Designing a minibinder for bacterial tRNA-specific adenosine deaminase

Target, tRNA-specific adenosine deaminase: MPLTDRSSTKRRNPRLEREFPRRRPRGSSVTRSERFFITHCINLAGAAPGEVPVGAIVVHEDRIVAEATNAVEAGRDATAHAEILAIRAASRTLGRKWLEDCTLYVTLEPCAMCAGAIYLARLGRVVFGAWEPKFGAFGSRLDLRDARGLNHQVEVRGGVMADECGAQLRAFFADKR

Starting binder: QSLMERVEKLSDEQEREIQKKFKKLRKELKKAAKKGDREGMARIRSRFRELFLRYWLGPDEAKKRQQ

Computed backbone of the complex, before any changes:
Amino acid sequence: MPLTDRSSTKRRNPRLEREFPRRRPRGSSVTRSERFFITHCINLAGAAPGEVPVGAIVVHEDRIVAEATNAVEAGRDATAHAEILAIRAASRTLGRKWLEDCTLYVTLEPCAMCAGAIYLARLGRVVFGAWEPKFGAFGSRLDLRDARGLNHQVEVRGGVMADECGAQLRAFFADKR
Amino acid sequence: QSLMERVEKLSDEQEREIQKKFKKLRKELKKAAKKGDREGMARIRSRFRELFLRYWLGPDEAKKRQQ
Repeated sequence: MPLTDRSSTKRRNPRLEREFPRRRPRGSSVTRSERFFITHCINLAGAAPGEVPVGAIVVHEDRIVAEATNAVEAGRDATAHAEILAIRAASRTLGRKWLEDCTLYVTLEPCAMCAGAIYLARLGRVVFGAWEPKFGAFGSRLDLRDARGLNHQVEVRGGVMADECGAQLRAFFADKR
Repeated sequence: QSLMERVEKLSDEQEREIQKKFKKLRKELKKAAKKGDREGMARIRSRFRELFLRYWLGPDEAKKRQQ
């Protein structure tokens, strides 16, 4: 996944705009709680220099039980996405493998690997910020909810503070040029 | 009482004010990161946590200090 290779120009790159579109969820208004938790993820992501700025938290009973950011470069681990690390930390904190009563908040639409992990952990709900047109697995590139044989259903809401999440990502890739 | 209930009771203006403070801190964090100022980054992360706890999390001291 060559996310670091996507940016070729600085500001207002049409490819960057297309890759992190500013779509909003349809149907219901974004709640303050959703904005609040996504804001916390944005703040976490800014603290991990040298990484694609993705932040994630797991919330259980209105409490944050795990926080994580991408650690792909720091750990030399291509699977060390914020979502994976947050899920693992939440399981350690709660002492259990299934997170049916938890919500994952993350600044970027999960890829297929992370969407699979979300299903394996049986998360009840996922809320994400920016859409990921090339690799997003909850509606952009593919939608894992369409896969046959899933025994668990995940409530998914995307586009929460998408402009802010997208701007953070675009700024990161612009600075890498 | 619950975090979600407290947050949902905020006014639009209160939310805008809190969001402005977060945005300012994010700008400061970006400047510190650009300079390689790791101590400055740590201080700004602490200010994020203080602001978050003051307005959004309530008094959960264990979550604040032991994550």

Every structure and binding outcome here is a prediction from modeled complexes, not a measurement.

Step 1. Would swapping the binder's Arg49 to Lys tighten or loosen its predicted grip on the target? Result: Neither, the model suggests. Arg49, in the third helix, only grazes the target's Glu67, and lysine finds no lasting partner. Both are positively charged, and there seems little contact to lose. The starting design remains the incumbent, the best so far, on which the next swap is made.

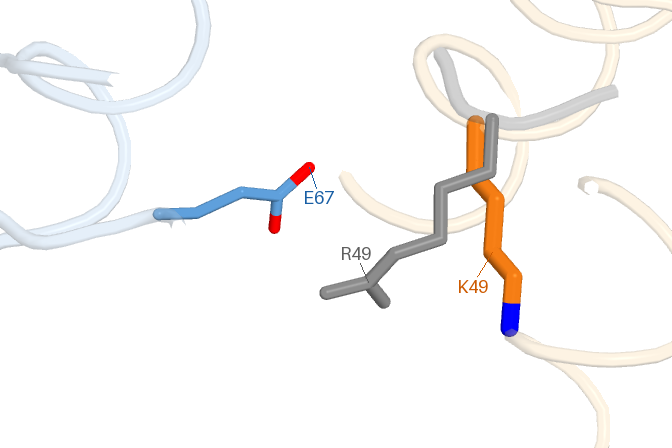
Arg49 to Lys beside the target's Glu67, with the old side chain gray, the new one orange and target residues blue. Only one of the repeated predictions is pictured each time, with dashes for its possible hydrogen bonds; the discussion ignores those that don't recur across predictions.

Step 2. Is the Phe48 to His variant predicted to bind more weakly than the incumbent, or more strongly? Result: Probably neither; modeled binding is roughly equal. Both rings, projecting from the third helix, rest against the target's Asn43, so a smaller, more polar ring appears adequate. Elsewhere, binder Trp56 reaches target Ser33, while binder Arg65 nears the like charge of target Arg63. The incumbent stays.

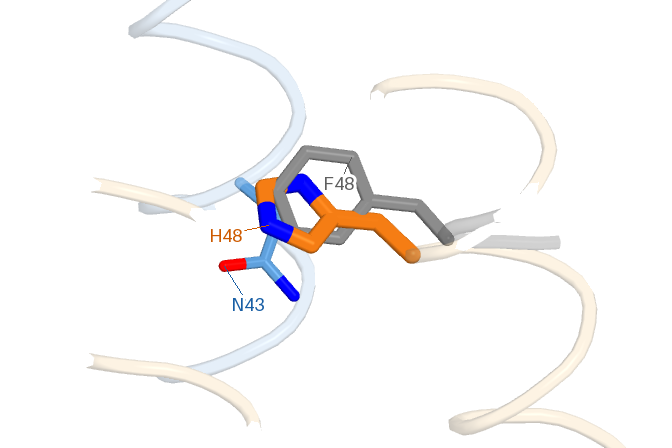
Phe48 to His, with the target's Asn43.

Step 3. Is Lys30 to Gln expected to let the binder engage the target more strongly? Result: No, about as strongly in the model. Lys30, in the second helix, forms a salt bridge with the target's Asp175, which neutral glutamine merely brushes. The bridge may be worth little, as is common when water competes for charged groups, though binder Met4 also gains a contact with target Ser33. We keep the incumbent.

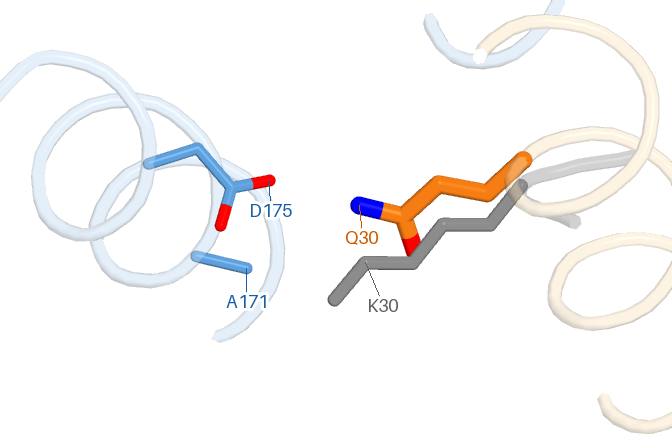
Lys30 to Gln, with the target's Ala171 and Asp175.

Step 4. Is modeled binding enhanced by Arg26 to Asn together with Arg45 to Tyr? Result: No, it is predicted to be greatly diminished. Arg26, in the second helix, lies against the target's Ile42 and hydrogen-bonds to its Asn43; the shorter asparagine only leans on Asn43. Tyr45, in the third helix, gives up arginine's contact with target Ala47 to touch Leu44 and hydrogen-bond to Glu67. New contacts evidently need not repay lost ones, but we cannot divide the blame between two swaps. Both are dropped.

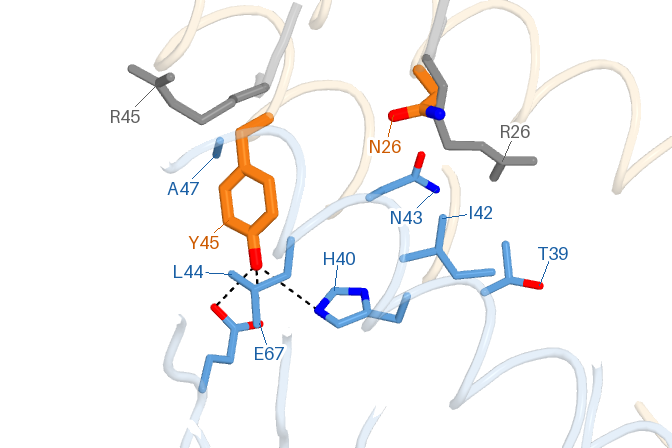
Arg26 to Asn and Arg45 to Tyr, with target residues including Ile42, Asn43, Leu44, Ala47 and Glu67.

Step 5. Would you expect Leu3 to Pro with Val7 to Leu to help the binder engage the target? Result: Yes, the model says it should help. Both sit in the first helix. Proline largely gives up Leu3's contact with the target's Asp62, while Leu7 keeps valine's contact with Phe36 but leaves Arg32. Binder Tyr55 now meets target Phe36, and binder Trp56 meets Asp62. Proline often suits the start of a helix, and leucine may fit better against an aromatic ring, though neither is tested alone. This variant becomes the incumbent.

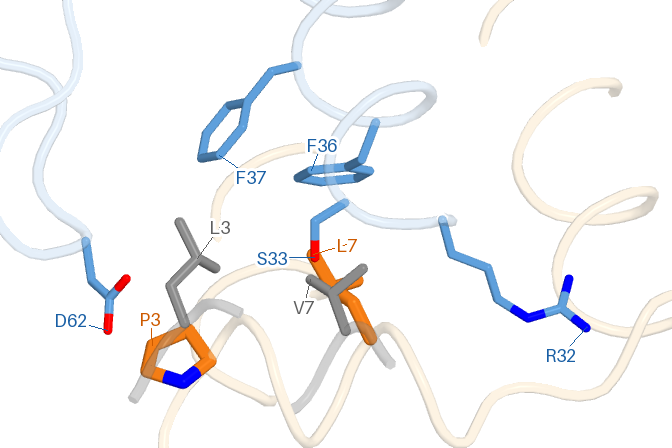
Leu3 to Pro and Val7 to Leu, with the target's Arg32, Ser33, Phe36, Phe37 and Asp62.

Step 6. With Glu15 to Gln and Arg49 to Gly, is the binder expected to keep, gain or lose binding? Result: It is predicted to lose a great deal. Glu15, in the second helix, forms salt bridges with the target's Arg32 and Arg35; uncharged glutamine only rests against Arg35. Glycine removes the bridge that Arg49 makes to target Glu67 in this incumbent, and may also weaken the helix. The lost charge between two arginines is a plausible cause, but either swap could contribute. Neither is kept.

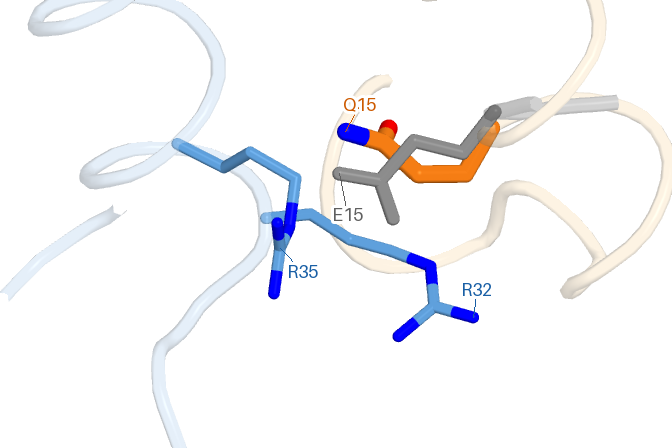
Glu15 to Gln, with the target's Arg32 and Arg35.

Step 7. Would Ser2 to Thr with Trp56 to Tyr tighten or loosen the modeled grip? Result: Tighten it, according to the prediction. Thr2, just before the first helix, skims the target's Asp62 as serine does. Tyr56, in the third helix, retains tryptophan's contacts with target Phe36 and Phe37, and hydrogen-bonds to the Asp62 backbone instead of simply lying against that residue. Binder Leu7 also reaches target Ser33. A ring with a polar tip may suit this edge of an aromatic patch, though the credit belongs to the pair. Both swaps enter the incumbent.

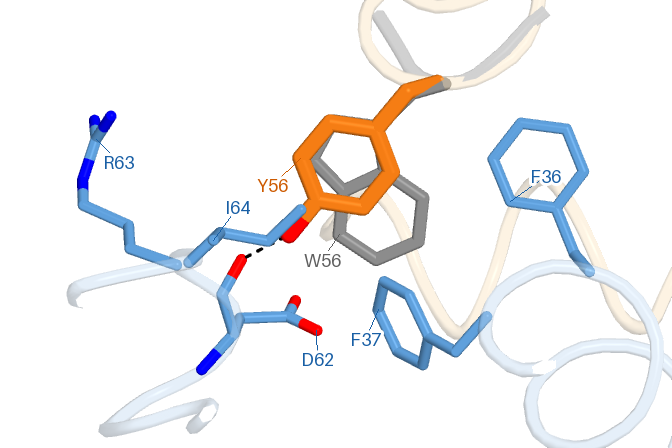
Trp56 to Tyr, with the target's Phe36, Phe37, Asp62, Arg63 and Ile64.

Step 8. Is a variant with Arg26 to Thr and Phe48 to Val predicted to bind more weakly or more strongly? Result: Far more weakly, in the model. Thr26 still hydrogen-bonds to the target's Asn43 but no longer reaches Ile42, and Val48 still touches Asn43. The hydrogen bond alone thus seems insufficient. Both new residues also branch close to the backbone, which helices tend to disfavor, so the cause remains uncertain. The incumbent stands.

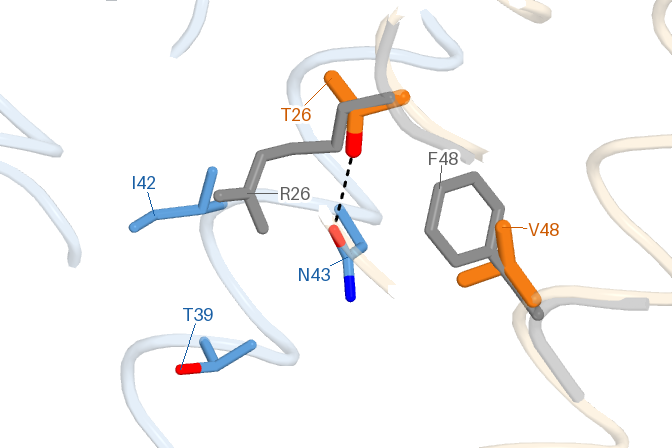
Arg26 to Thr and Phe48 to Val, with the target's Thr39, Ile42 and Asn43.

Step 9. Is Phe52 to Ala with Tyr55 to Lys expected to let the binder engage more strongly? Result: No, much less strongly in the model. Phe52, in the third helix, spans the target's Phe36, His40 and Ile64, whereas alanine touches only Phe36. Lys55 loses tyrosine's contact with Phe36 and settles on nothing else. Removing two rings presumably leaves this largely hydrophobic patch poorly covered. We discard the pair.

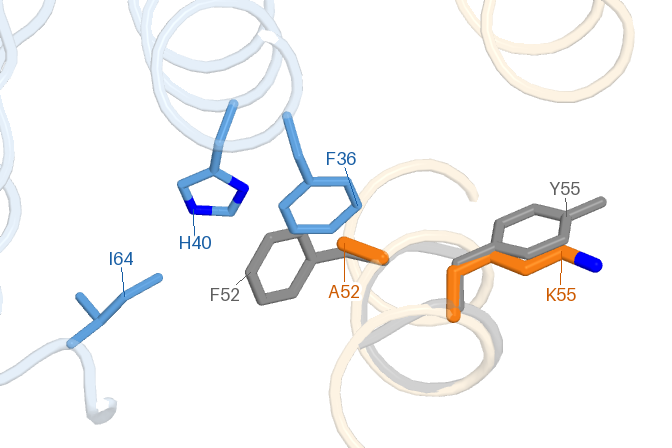
Phe52 to Ala and Tyr55 to Lys, with the target's Phe36, His40 and Ile64.

Step 10. Is computed binding enhanced by Arg26 to Lys? Result: No, it is predicted to be sharply diminished. Lysine keeps the positive charge but hardly reaches the target's Ile42 and Asn43, and binder contacts around target Phe36 rearrange. This swap stands alone, so we can infer that charge is not enough. Arginine's length and flat, hydrogen-bonding tip probably let it serve both target residues at once, which would also fit the results with asparagine and threonine. Arg26 stays.

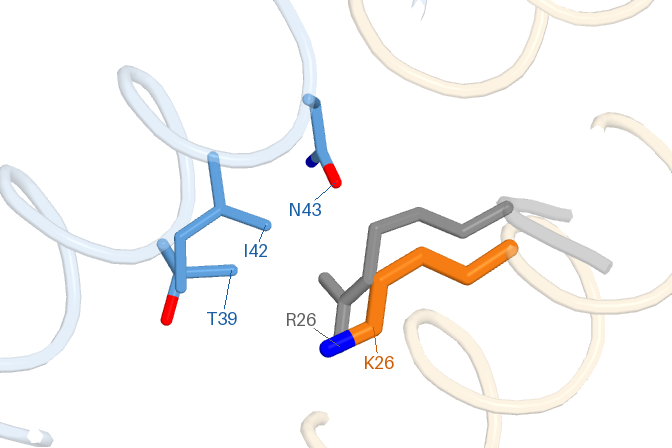
Arg26 to Lys, with the target's Thr39, Ile42 and Asn43.

Step 11. Would you expect Leu7 to Phe with Glu15 to Leu to help? Result: No, the pair is predicted to hinder engagement severely. In the incumbent, Leu7 sits against the target's Ser33 and Phe36, and Glu15 pairs with its Arg32 and Arg35. The variant has no reliable modeled placement, so its new contacts cannot be read. Phenylalanine might crowd its site, and leucine cannot form salt bridges, but these remain conjectures. The incumbent is unchanged.

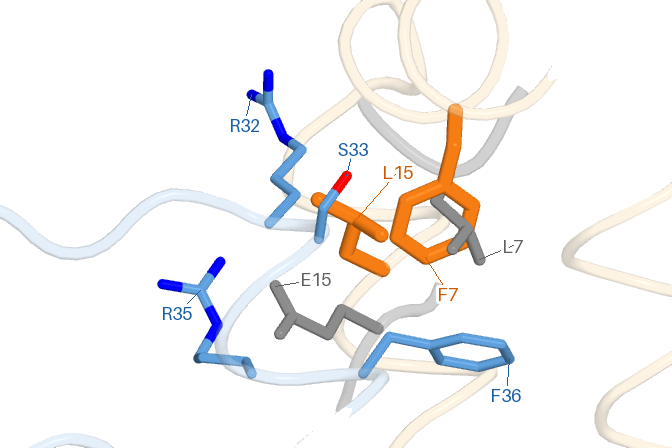
Leu7 to Phe and Glu15 to Leu, with the target's Arg32, Ser33, Arg35 and Phe36.

Step 12. Is Phe22 to Val with Arg65 to Ile expected to keep, gain or lose binding? Result: The variant is predicted to lose binding. Phe22, in the second helix, covers the target's Phe36 and Thr39, while valine reaches only Thr39. Binder Ile18 moves onto Phe36, but binder Met4, Glu8 and Gln19 each lose a contact. Position 65, in the fourth helix, has no persistent target contact with either residue, making the missing ring the likelier, though unproven, cause. Neither swap goes forward.

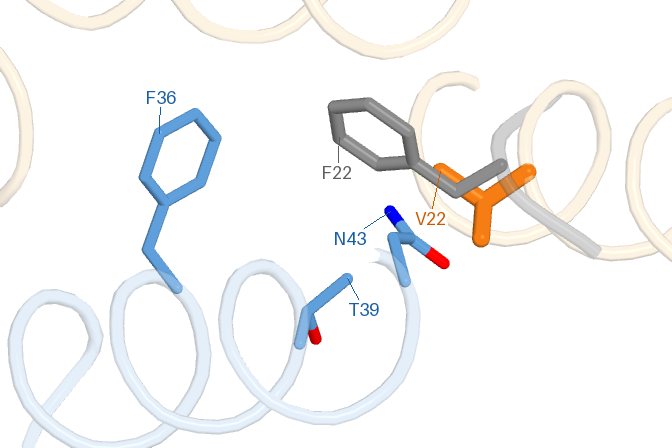
Phe22 to Val, with the target's Phe36, Thr39 and Asn43.

Step 13. Would Phe52 to Tyr tighten or loosen the predicted grip? Result: Loosen it, the model indicates. Tyrosine touches the same target residues, Phe36, His40 and Ile64, so the contacts do not explain the decline. Perhaps the added hydroxyl is confined without a hydrogen-bond partner, a cost that phenylalanine avoids. We retain Phe52.

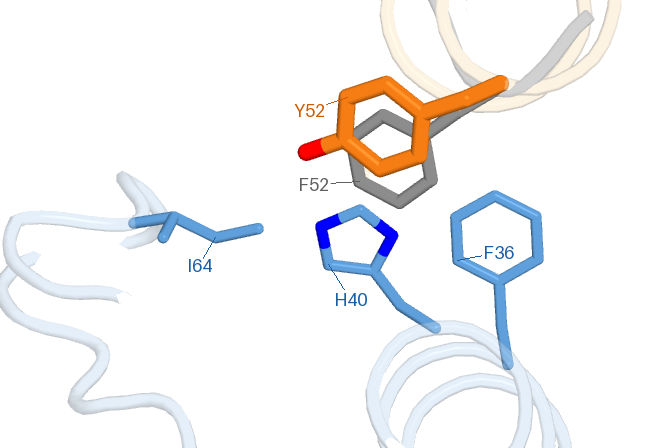
Phe52 to Tyr, with the target's Phe36, His40 and Ile64.

Step 14. Is the binder expected to hold more weakly or more strongly with Arg26 to Asn and Phe52 to Ile? Result: Much more weakly, by prediction. Asn26 scarcely meets the target's Ile42 and Asn43. Ile52 keeps target Phe36 and His40 but falls short of Ile64, and binder Tyr55 slips off Phe36. Shortening two side chains that each span several target residues probably explains the loss, in unknown shares. The incumbent holds.

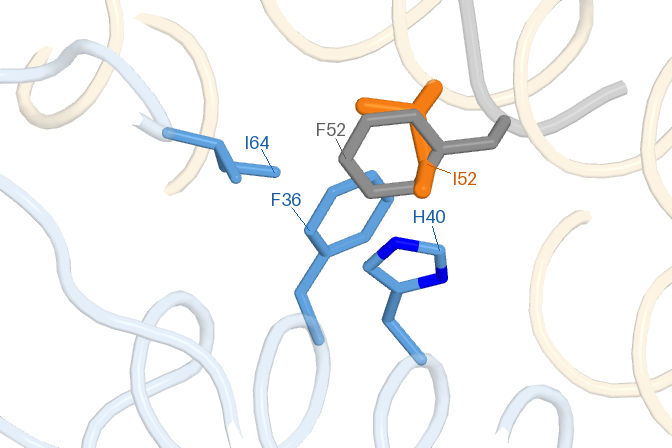
Phe52 to Ile, with the target's Phe36, His40 and Ile64.

Step 15. Will Met4 to Val let the binder engage more strongly in the model? Result: Yes, stronger binding is predicted. Met4, in the first helix, touches the target's Phe37 and Asp62 and has a backbone hydrogen bond with Ser33. Valine loses that bond but nestles against all three. Meanwhile, binder Tyr56 shifts its hydrogen bond from the backbone of target Asp62 to that of Ile64, and now lies against Ile64 too. The compact side chain may let this end of the interface settle more snugly. Val4 joins the incumbent.

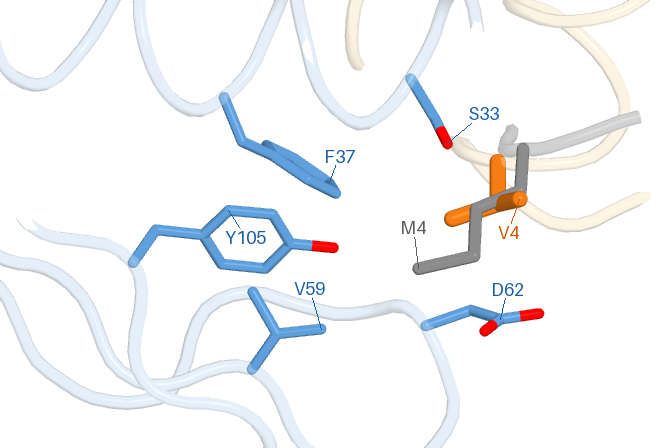
Met4 to Val, with the target's Ser33, Phe37, Val59, Asp62 and Tyr105.

Step 16. Is predicted binding enhanced by Phe48 to Leu? Result: No, it is essentially unaltered in the model. Leucine rests on the target's Asn43 just as phenylalanine does. Elsewhere there is a trade: binder Leu10 gains contacts with target Arg32 and Phe36, while binder Tyr55 and Tyr56 leave Phe36. Position 48 apparently does not need a ring. The incumbent keeps Phe48.

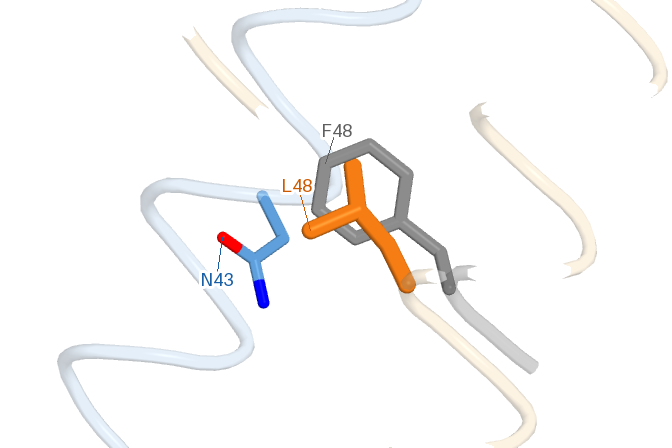
Phe48 to Leu, with the target's Asn43.

Step 17. Would you expect Lys30 to Arg to help? Result: No, predicted engagement seems unaffected. Although still positive, arginine forms no lasting contact, and the salt bridge to the target's Asp175 disappears. Glutamine also loses this bridge without apparent cost, which suggests it is dispensable. Lys30 remains.

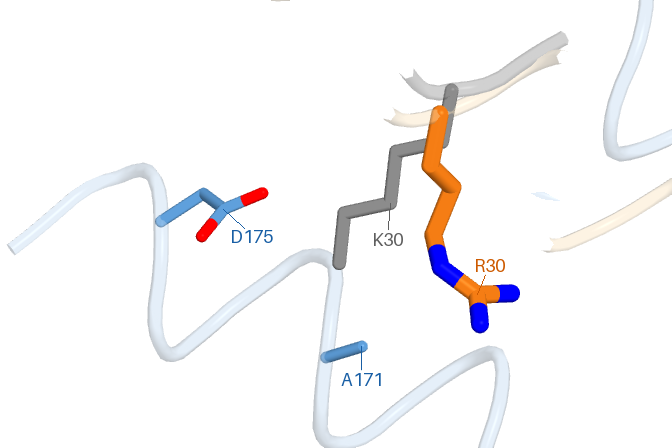
Lys30 to Arg, with the target's Ala171 and Asp175.

Step 18. Is Ser46 to Lys with Phe48 to Leu expected to keep, gain or lose binding? Result: The variant is predicted to keep it. Neither residue at position 46, in the third helix, engages the target consistently, and Leu48 again touches target Asn43. Binder Lys23 and Arg49 gain salt bridges to target Glu164 and Glu67, respectively, while binder Leu29 leaves target Ala47, with no evident net benefit. The incumbent stays.

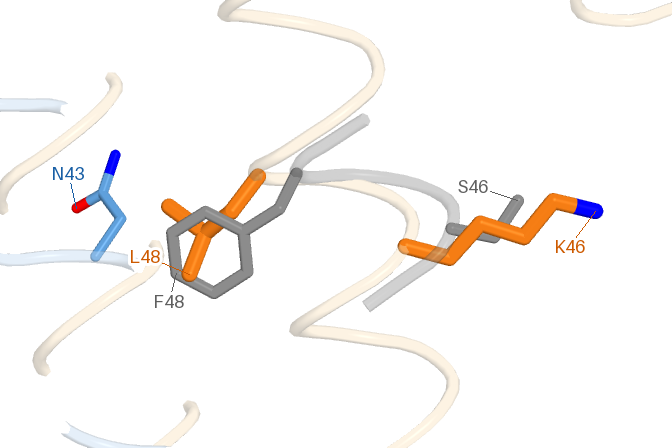
Ser46 to Lys and Phe48 to Leu, with the target's Asn43.

The best design overall is the incumbent from step 15, carrying Ser2 to Thr, Leu3 to Pro, Met4 to Val, Val7 to Leu and Trp56 to Tyr. It is predicted to bind far better than the start, and its interface is modeled with confidence.

Final binder: QTPVERLEKLSDEQEREIQKKFKKLRKELKKAAKKGDREGMARIRSRFRELFLRYYLGPDEAKKRQQ

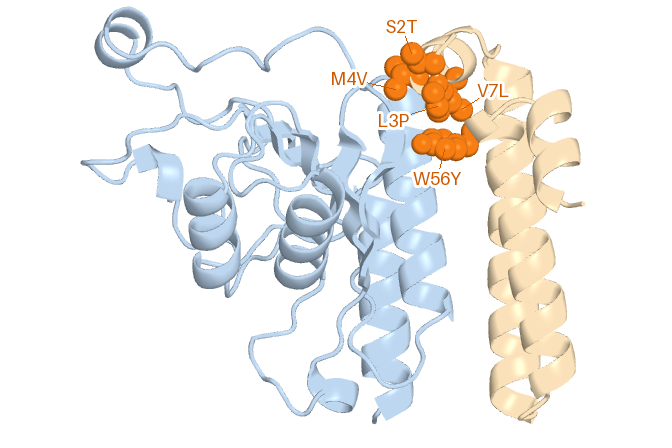
The whole final complex, with the target pale blue, the binder pale orange and the side chains that differ from the start as orange spheres.

What does this target want from a binder? The predictions favor close, largely hydrophobic cover over its Phe36, Phe37, His40 and Ile64. On the binder, that means compact valine at 4, leucine at 7, phenylalanine at 22 and 52, and tyrosine at 55 and 56, the last also hydrogen-bonding to the target backbone. Threonine at 2 and proline at 3 suit the nearby edge, by target Asp62 and Arg63. Of these choices, only Val4 and Phe52 are supported by single swaps.

The predictions also favor arginine at binder position 26, reaching both target Ile42 and Asn43. Glutamate at 15, facing target Arg32 and Arg35, looks worth keeping, although it is only ever replaced alongside another swap. Binder position 48 tolerates histidine or leucine, and position 30 can do without its salt bridge.

The modeled outcomes argue against shortening Arg26 or replacing it with lysine, removing the charge at 15, shrinking the rings that face target Phe36, and adding a hydroxyl at 52. They reward fit around the target's aromatic patch more than extra salt bridges at the margins.